# Design review: a minibinder for Immunity protein 50

The target is Immunity protein 50 from Pseudomonas, possibly a single domain of it, and the binder is a 63-residue miniprotein.

Target sequence: MWTSLISDKKQWISVFGDKYTPKSLNISYAIFKDNSIKLKLYAPIEENKCPEKWLSNEHNKYEFELLFNQVCDVKISNFSFYGPIHIDITNNKNQNDIHIEINNYCKLACTAQSISAINIKAYHNDNSA

Starting binder: SHEILSLKATEKERKGHKWVIVEIRVRLPSGEEKFFVIVPPGPKNAEEAAEKAKELVAEELAQ

The predicted pose of the binder on its target:
């Protein structure tokens, strides 16, 4: 349950509750800058694990940014950042070992000192993009 | 306001999947240079992907 390793989980817990990990997660884009990696992720709203306001406003999807800070040992094969994403994060002492597979194709591995989930927003989109 | 020093957009395709890798180097008003590698959403041609990547860089620098 990689979401337990998010630093400063106030917004995540406020939105999704104590122990939530997305069942289905997709990546829209990636930004590599300095020693950080930012992934823009989105998922369908799970009605039993979201704010009531999202449902009353007829939102059906949400997005957020997953930021890996102070990354090192970055390895990427089959460089492609679109589609379904599977995230596996293991805390090893003072570092997070990150293993990501995208669209059963791209593999990204790195270590990061901290992980942030920020800018959580809901919206409505009838398309699967 | 930043200045774009260079931009390189590379189209990729494999097994029916298309994506674009955009490398952008900028100079900030302070004189500091920054380098971005962006895989933008949406358009899969170099010209449109470059425009989207420039928008993403501007948003990132405004933070």
């Amino acid at each position: 349950m990689w979401t337990s390793l998010i630093s400063d989980k106030k917004q995540w817990i406020s939105v999704f509750g104590d122990k939530y990990t997305p069942k289905s997660l997709n990546i829209s884009y990636a930004i590599f800058k300095d020693n950080s990696i930012k992934l823009k992720l989105y998922a369908p709203i799970e009605e039993n694990k979201c704010p009531e306001k999202w449902l009353s406003n007829e939102h059906n999807k949400y997005e957020f940014e997953l930021l890996f800070n102070q990354v090192c040992d970055v390895k990427i094969s089959n460089f492609s950042f679109y589609g379904p994403i599977h995230i596996d994060i293991t805390n090893n002492k003072n570092q997070n070992d990150i293993h990501i597979e995208i669209n059963n194709y791209c593999k990204l591995a790195c270590t990061a000192q901290s992980i942030s989930a920020i800018n959580i927003k809901a919206y409505h989109n009838d398309n699967s993009a | 306001s930043h200045e774009i020093l260079s931009l390189k957009a590379t189209e990729k395709e494999r097994k029916g999947h298309k994506w674009v890798i955009v490398e952008i180097r900028v100079r900030l008003p302070s004189g500091e240079e920054k380098f971005f590698v962006i895989v933008p959403p949406g358009p899969k041609n170099a010209e449109e992907a470059a425009e989207k990547a420039k928008e993403l860089v501007a948003e990132e620098l405004a933070q």

The site includes the target's strand from I27 to K33, the adjoining D34, the F79–Y82 loop, and K38, N103 and Y105. Every structure and binding effect here is computed from a model of the interface, not measured. Each trial mutates the best design so far, called the parent sequence.

## 1. H17→L

Binder H17, on strand 2, only grazes target N103. H17→L is predicted to hinder binding, and the starting design remains the parent sequence. The mutant has no reliable pose, and so faint an original contact does not explain the loss.

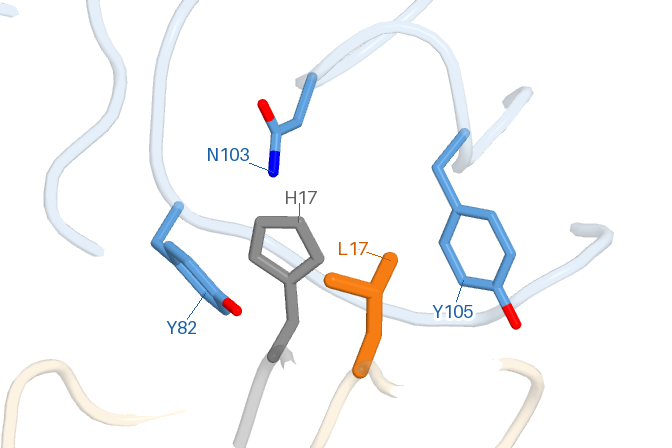
H17→L near target Y82, N103 and Y105, with the old side chain gray, the new one orange and target residues blue. Dashes in these pictures mark polar contacts in a single prediction; the text follows the consensus of the predictions, so the two can differ.

## 2. L56→I

Helix residue L56 rests against target Y29. With L56→I, the binder is a weaker predicted hit than the parent sequence, and its placement is uncertain. Isoleucine is equally hydrophobic but branches nearer the backbone, so shape probably matters here.

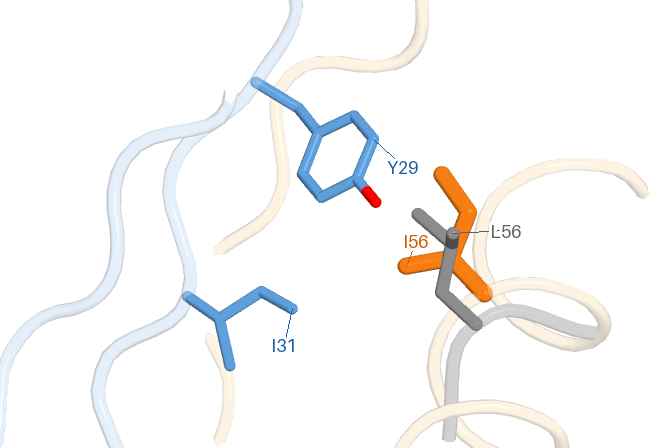
L56→I beside target Y29 and I31.

## 3. R14→K, F35→L, L56→R

Binder R14 lies against target Y105 and hydrogen-bonds to it, F35 brushes target F32, K33 and D34, and L56 meets target Y29. These mutations leave a much weaker predicted binder with no dependable pose. Losing arginine's flat guanidinium at 14 or adding charge at 56 could each contribute.

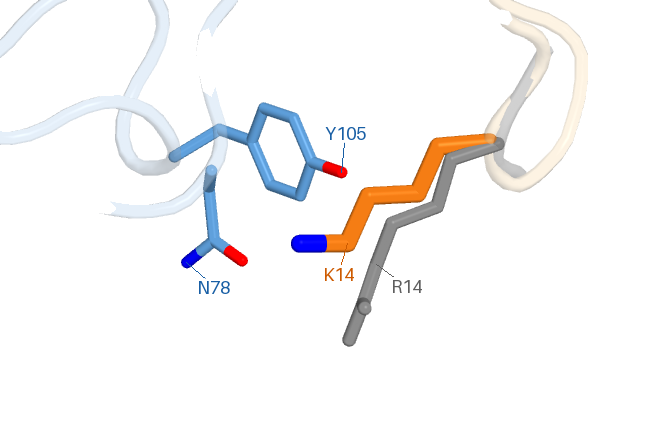
R14→K laid onto the parent's pose, near target N78 and Y105.

## 4. W19→Q, F35→R, L56→A

Binder W19 contacts target F79, S80 and Y105 and hydrogen-bonds to the F79 backbone. F35 skims the target strand, and L56 touches target Y29. If these mutations are applied, predicted binding drops sharply. No convincing complex emerges, plausibly because two hydrophobic contacts shrink at once.

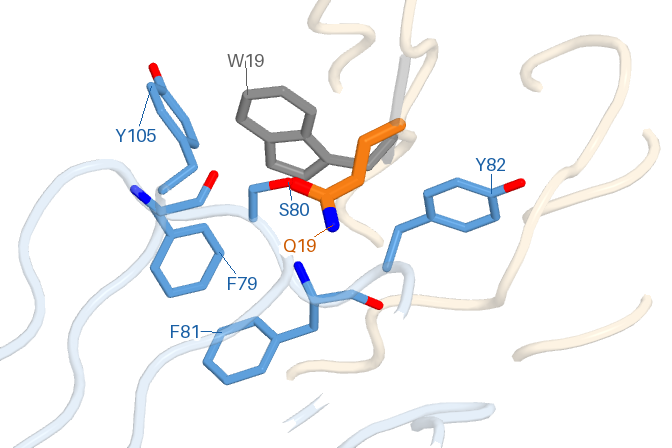
W19→Q beside target F79–Y82 and Y105.

## 5. V39→I, E60→L, Q63→E

Binder V39 pairs its backbone with target A30 and nestles against F79 and F81. E60 forms salt bridges with target K33 and K38, and Q63 grazes the latter. The edited binder is expected to bind far less strongly, and its pose is unresolved. Crowding at 39 and lost charge at 60 are both possible causes.

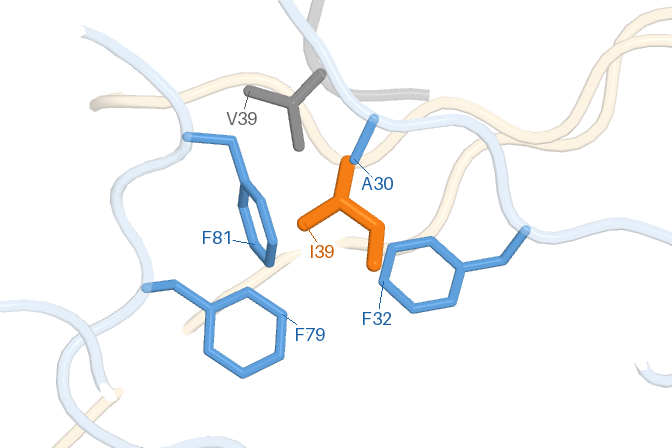
V39→I among target A30, F32, F79 and F81.

## 6. F35→M, E60→G

Binder F35 has only marginal contacts, while E60 pairs with target K33 and K38. Once both mutations are introduced, the modelled interaction weakens greatly, leaving no trustworthy pose. Glycine removes the carboxylate and may loosen the helix, though methionine could share the blame.

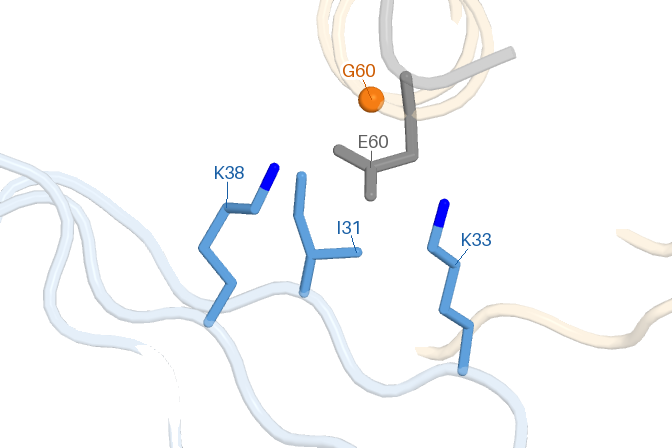
E60→G near target I31, K33 and K38.

## 7. I38→L

Binder I38, on strand 3, leans on target I31. I38→L is predicted to be about binding-neutral and is not kept. Leucine makes the same contact, suggesting that this spot accepts either hydrophobic shape.

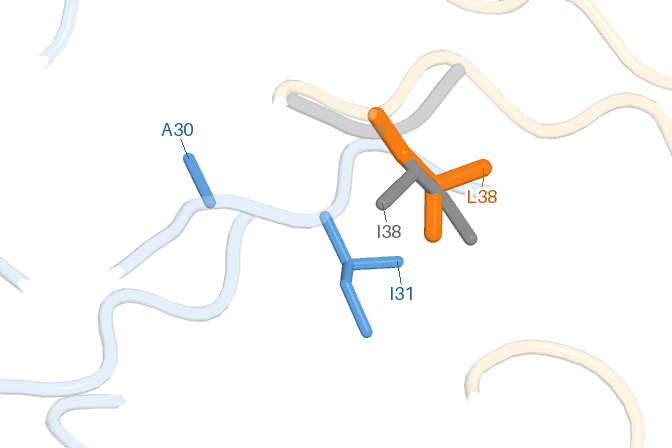
I38→L beside target A30 and I31.

## 8. W19→F, V37→A, E60→Y

Binder W19 covers target F79, S80 and Y105, V37 touches and backbone-pairs with target F32, and E60 bridges the target lysines. This variant is a far weaker predicted hit than the parent sequence and cannot be placed reliably. It gives up an indole, some hydrophobic bulk and a charge, any of which might matter.

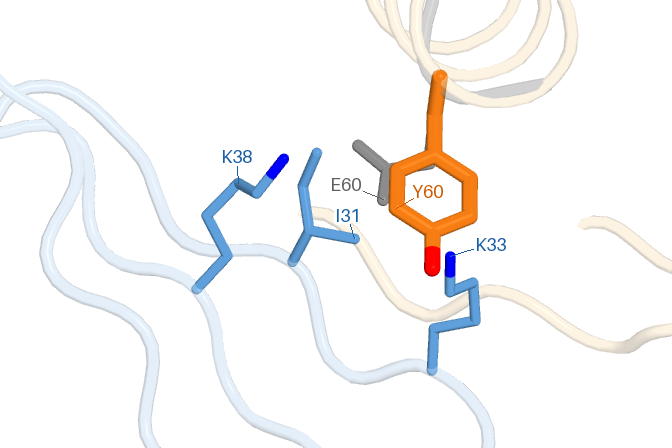
E60→Y laid onto the parent's pose, near target I31, K33 and K38.

## 9. K34→Y, V37→P, E60→Q

Binder K34 forms a salt bridge with target D34, V37 pairs with target F32, and E60 meets target K33 and K38. The mutations leave a much weaker computed binder without a credible pose. Proline lacks the backbone NH used in strand pairing, and neither salt-bridging residue keeps its charge, so several causes are possible.

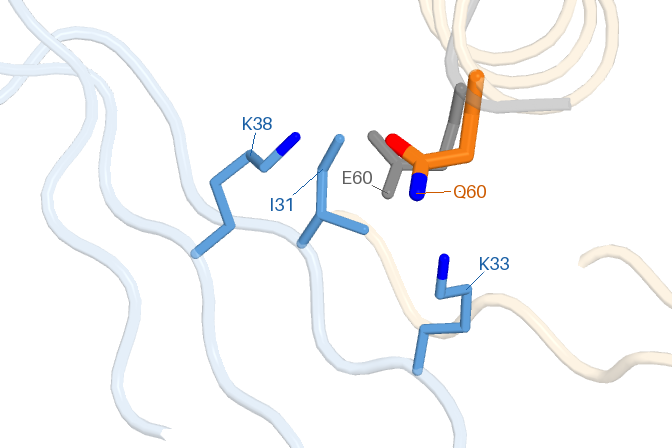
E60→Q laid onto the parent's pose, near target I31, K33 and K38.

## 10. F36→E, P41→I

Binder F36 lies along target K33, and P41 sits against target Y29. With both mutations applied, predicted binding goes up, and this variant becomes the parent sequence.

The pose shifts. E36 makes a backbone hydrogen bond with target F32, while I41 has no consistent contact. Binder W19, F35 and V37 gain packing on target F81, K33 and I31, respectively. W19 loses target Y105 and its hydrogen bond to F79, and the salt bridge from binder K34 breaks. The gain may reflect this reseating, and neither mutation can be credited alone.

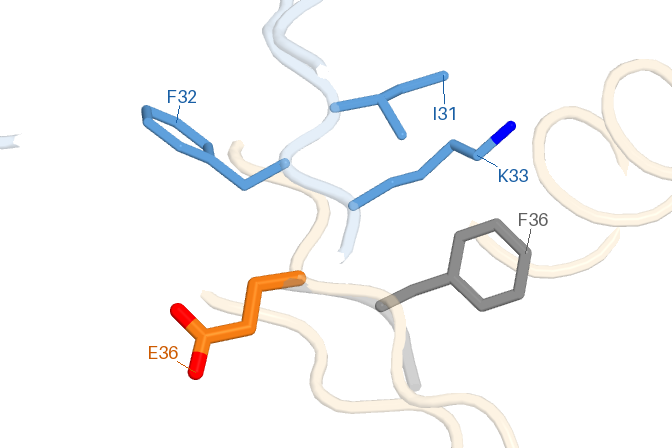
F36→E beside target I31, F32 and K33.

## 11. P40→D

Binder P40 rests on target S28. Edited by P40→D, the binder is expected to bind much less strongly, so the mutation is dropped. No clear pose remains. A carboxylate probably suits this largely hydrophobic, aromatic neighborhood poorly.

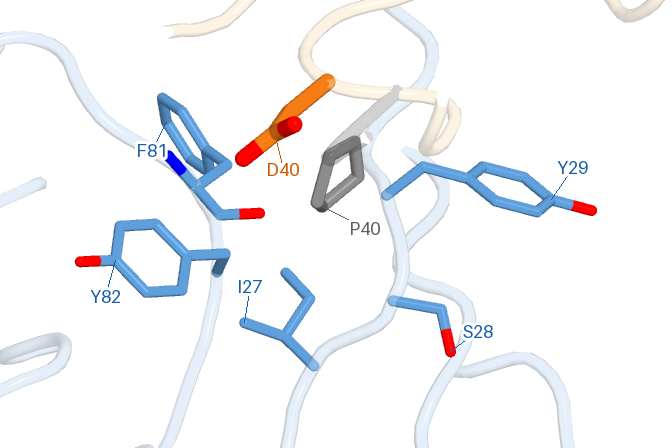
P40→D near target I27, S28, Y29, F81 and Y82.

## 12. E60→D

Binder E60 now contacts target I31 and K38, forming a salt bridge with the lysine. Once E60→D is introduced, the predicted interaction weakens markedly and the pose becomes uncertain. Aspartate keeps the charge but is one carbon shorter, so reach, or glutamate's better fit in a helix, likely counts too.

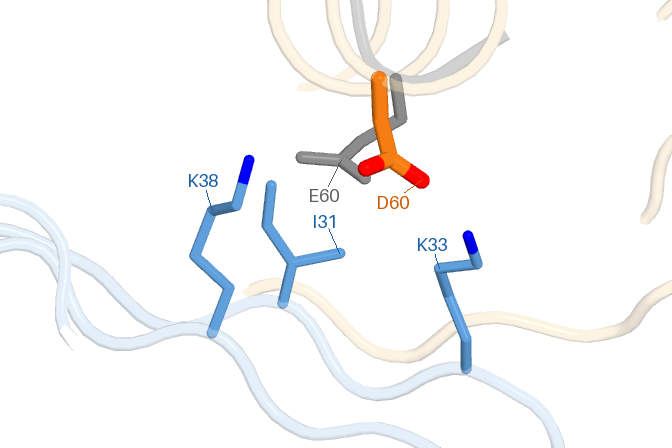
E60→D laid onto the parent's pose, near target I31, K33 and K38.

## 13. F35→T, K52→V

Binder F35 presses on target K33, while K52 just reaches target Y29. The pair is predicted to hinder binding severely, with no dependable pose. Threonine offers less surface to the target lysine, and valine is a poor helix former, so either could contribute.

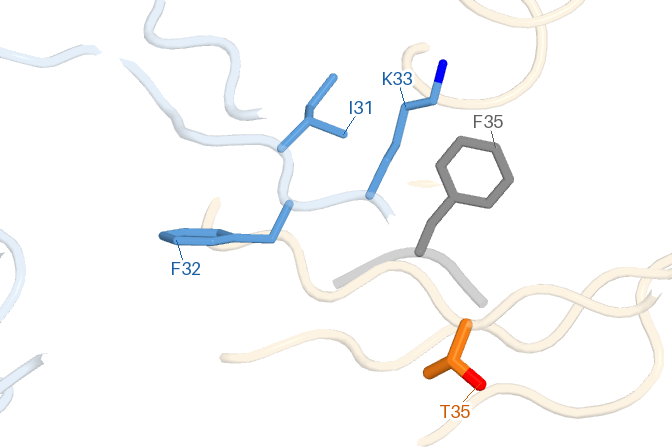
F35→T laid onto the parent's pose, near target I31, F32 and K33.

## 14. R14→K

Binder R14 lies against target Y105. With R14→K alone, the binder is a weaker predicted hit than the parent sequence. Lysine only skims the tyrosine, and binder W19 loses target F81. Since the charge is unchanged, arginine's broad, flat end is probably what suits the ring.

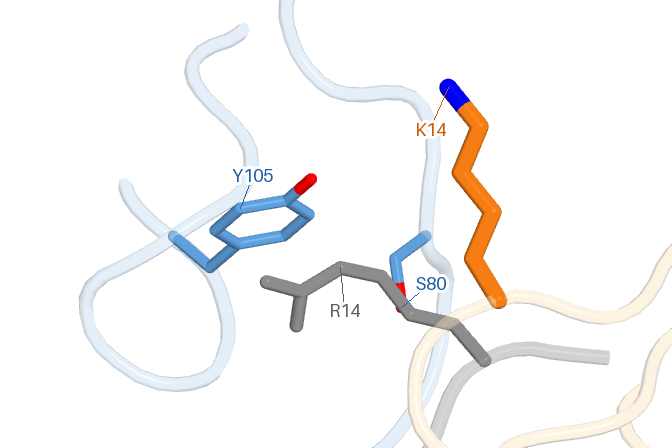
R14→K near target S80 and Y105.

## 15. I21→L, E36→Q, Q63→M

Binder I21 touches target F79, E36 backbone-pairs with target F32, and Q63 grazes target K38. These mutations leave a far weaker predicted binder that cannot be placed reliably. Altered packing against F79 is one possibility, but the cause is not isolated.

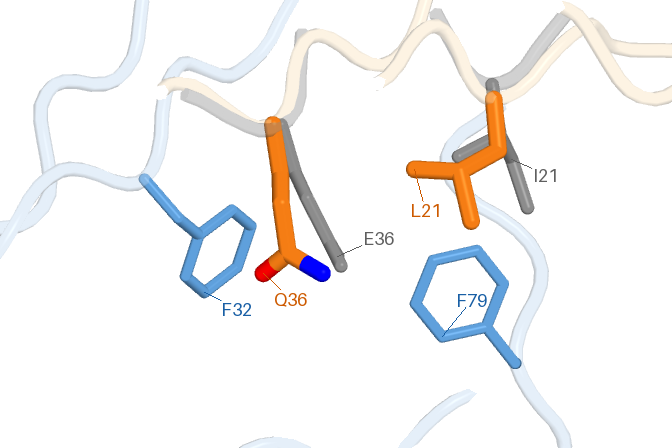
E36→Q and I21→L near target F32 and F79.

## 16. I41→V

Binder I41 has no persistent target contact. If I41→V is applied, computed binding goes up, and the mutation joins the parent sequence. Valine makes no lasting contact either, so the contacts do not explain the gain.

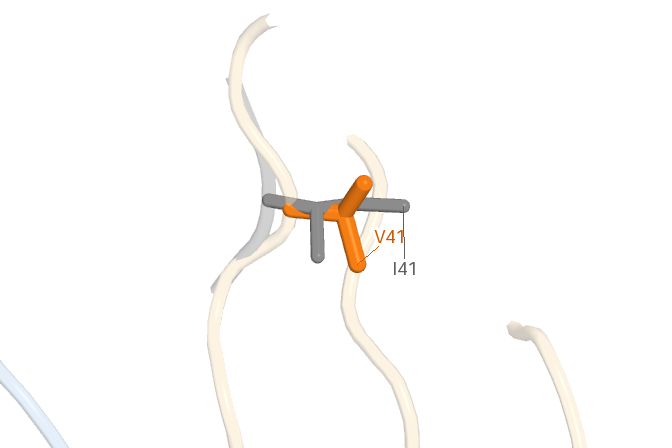
I41→V, with no target residue close enough to be drawn.

## 17. S1→N, E32→K, K52→R

None of binder S1, E32 and K52 consistently touches the target. The edited binder is expected to bind far less strongly, and no convincing pose emerges. Contacts offer no explanation, although added positive charge might be unwelcome at a site bearing lysines.

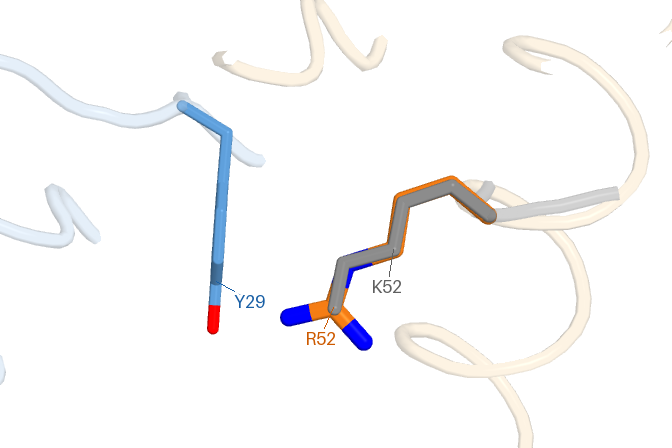
K52→R laid onto the parent's pose, near target Y29.

## 18. E33→T, K52→V

Binder E33 forms a salt bridge with target K33, while K52 has no regular partner. Once both mutations are introduced, the modelled interaction weakens, and the parent sequence stands. Neither new residue keeps a target contact. The lost salt bridge is a plausible cause, though K52→V is never tested alone.

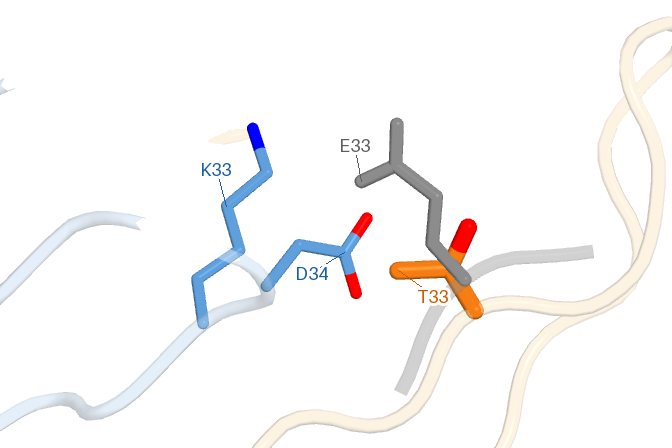
E33→T near target K33 and D34.

## 19. S1→N, E36→F, P40→L

Binder S1 has no stable contact, E36 backbone-pairs with target F32, and P40 rests on target S28. Together the mutations are predicted to help binding greatly, and all are kept.

The restored F36 lies along target K33, L40 packs against target Y29, and N1 stays unengaged. Binder R14 gains target Y82, K34 recovers its salt bridge with target D34, and V37 again backbone-pairs with target F32. In exchange, binder E33 and F35 lose target K33, and V37 loses target I31. Leucine adds hydrophobic surface and a backbone NH that proline lacks, which may help seat the strand, but no mutation is isolated.

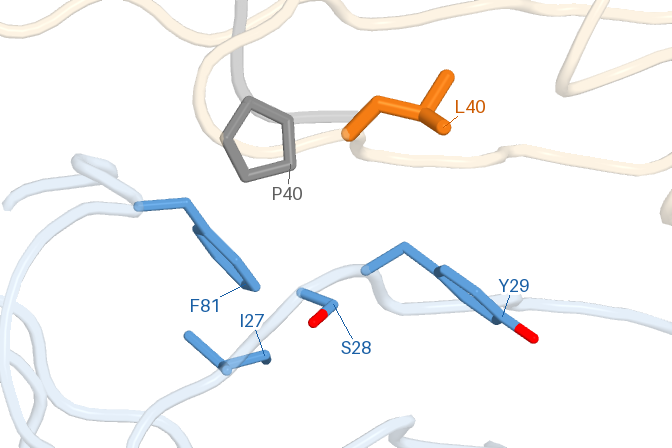
P40→L near target I27, S28, Y29 and F81.

## The best design

The trial 19 variant is the best overall, with a confidently modelled interface and far stronger predicted binding than the start. Its net mutations are S1→N, P40→L and P41→V.

Final binder: NHEILSLKATEKERKGHKWVIVEIRVRLPSGEEKFFVIVLVGPKNAEEAAEKAKELVAEELAQ

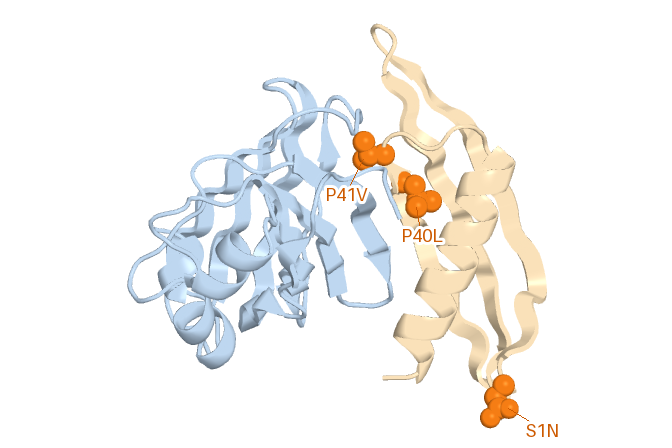
The final complex, with the target pale blue, the binder pale orange and side chains that differ from the start as orange spheres.

## What this target wants

The predictions favor a binder strand paired edge to edge with the target's. In the final model, binder V37, V39 and V41 make backbone hydrogen bonds with target F32, A30 and S28. Hydrophobic side chains line this pairing: F36 on target K33, isoleucine at 38 on I31 (leucine served equally in the starting design), L40 on Y29, and V39 and V41 on F81.

The target's F79–Y82 loop is covered by the large aromatic W19, supported by I21 and H17. Arginine is favored over lysine at binder position 14, where it meets target Y82 and Y105. On the helix, the predictions favor leucine at 56 against target Y29 and I31, and glutamate at 60 reaching target K33 and K38. Binder K34 complements target D34.

The clearest things to avoid are aspartate at 40 or 60, isoleucine at 56, lysine at 14 and leucine at 17, each of which lowers predicted binding alone. Replacing W19 or putting proline at 37 also looks unfavorable, though that evidence comes only from combined mutations.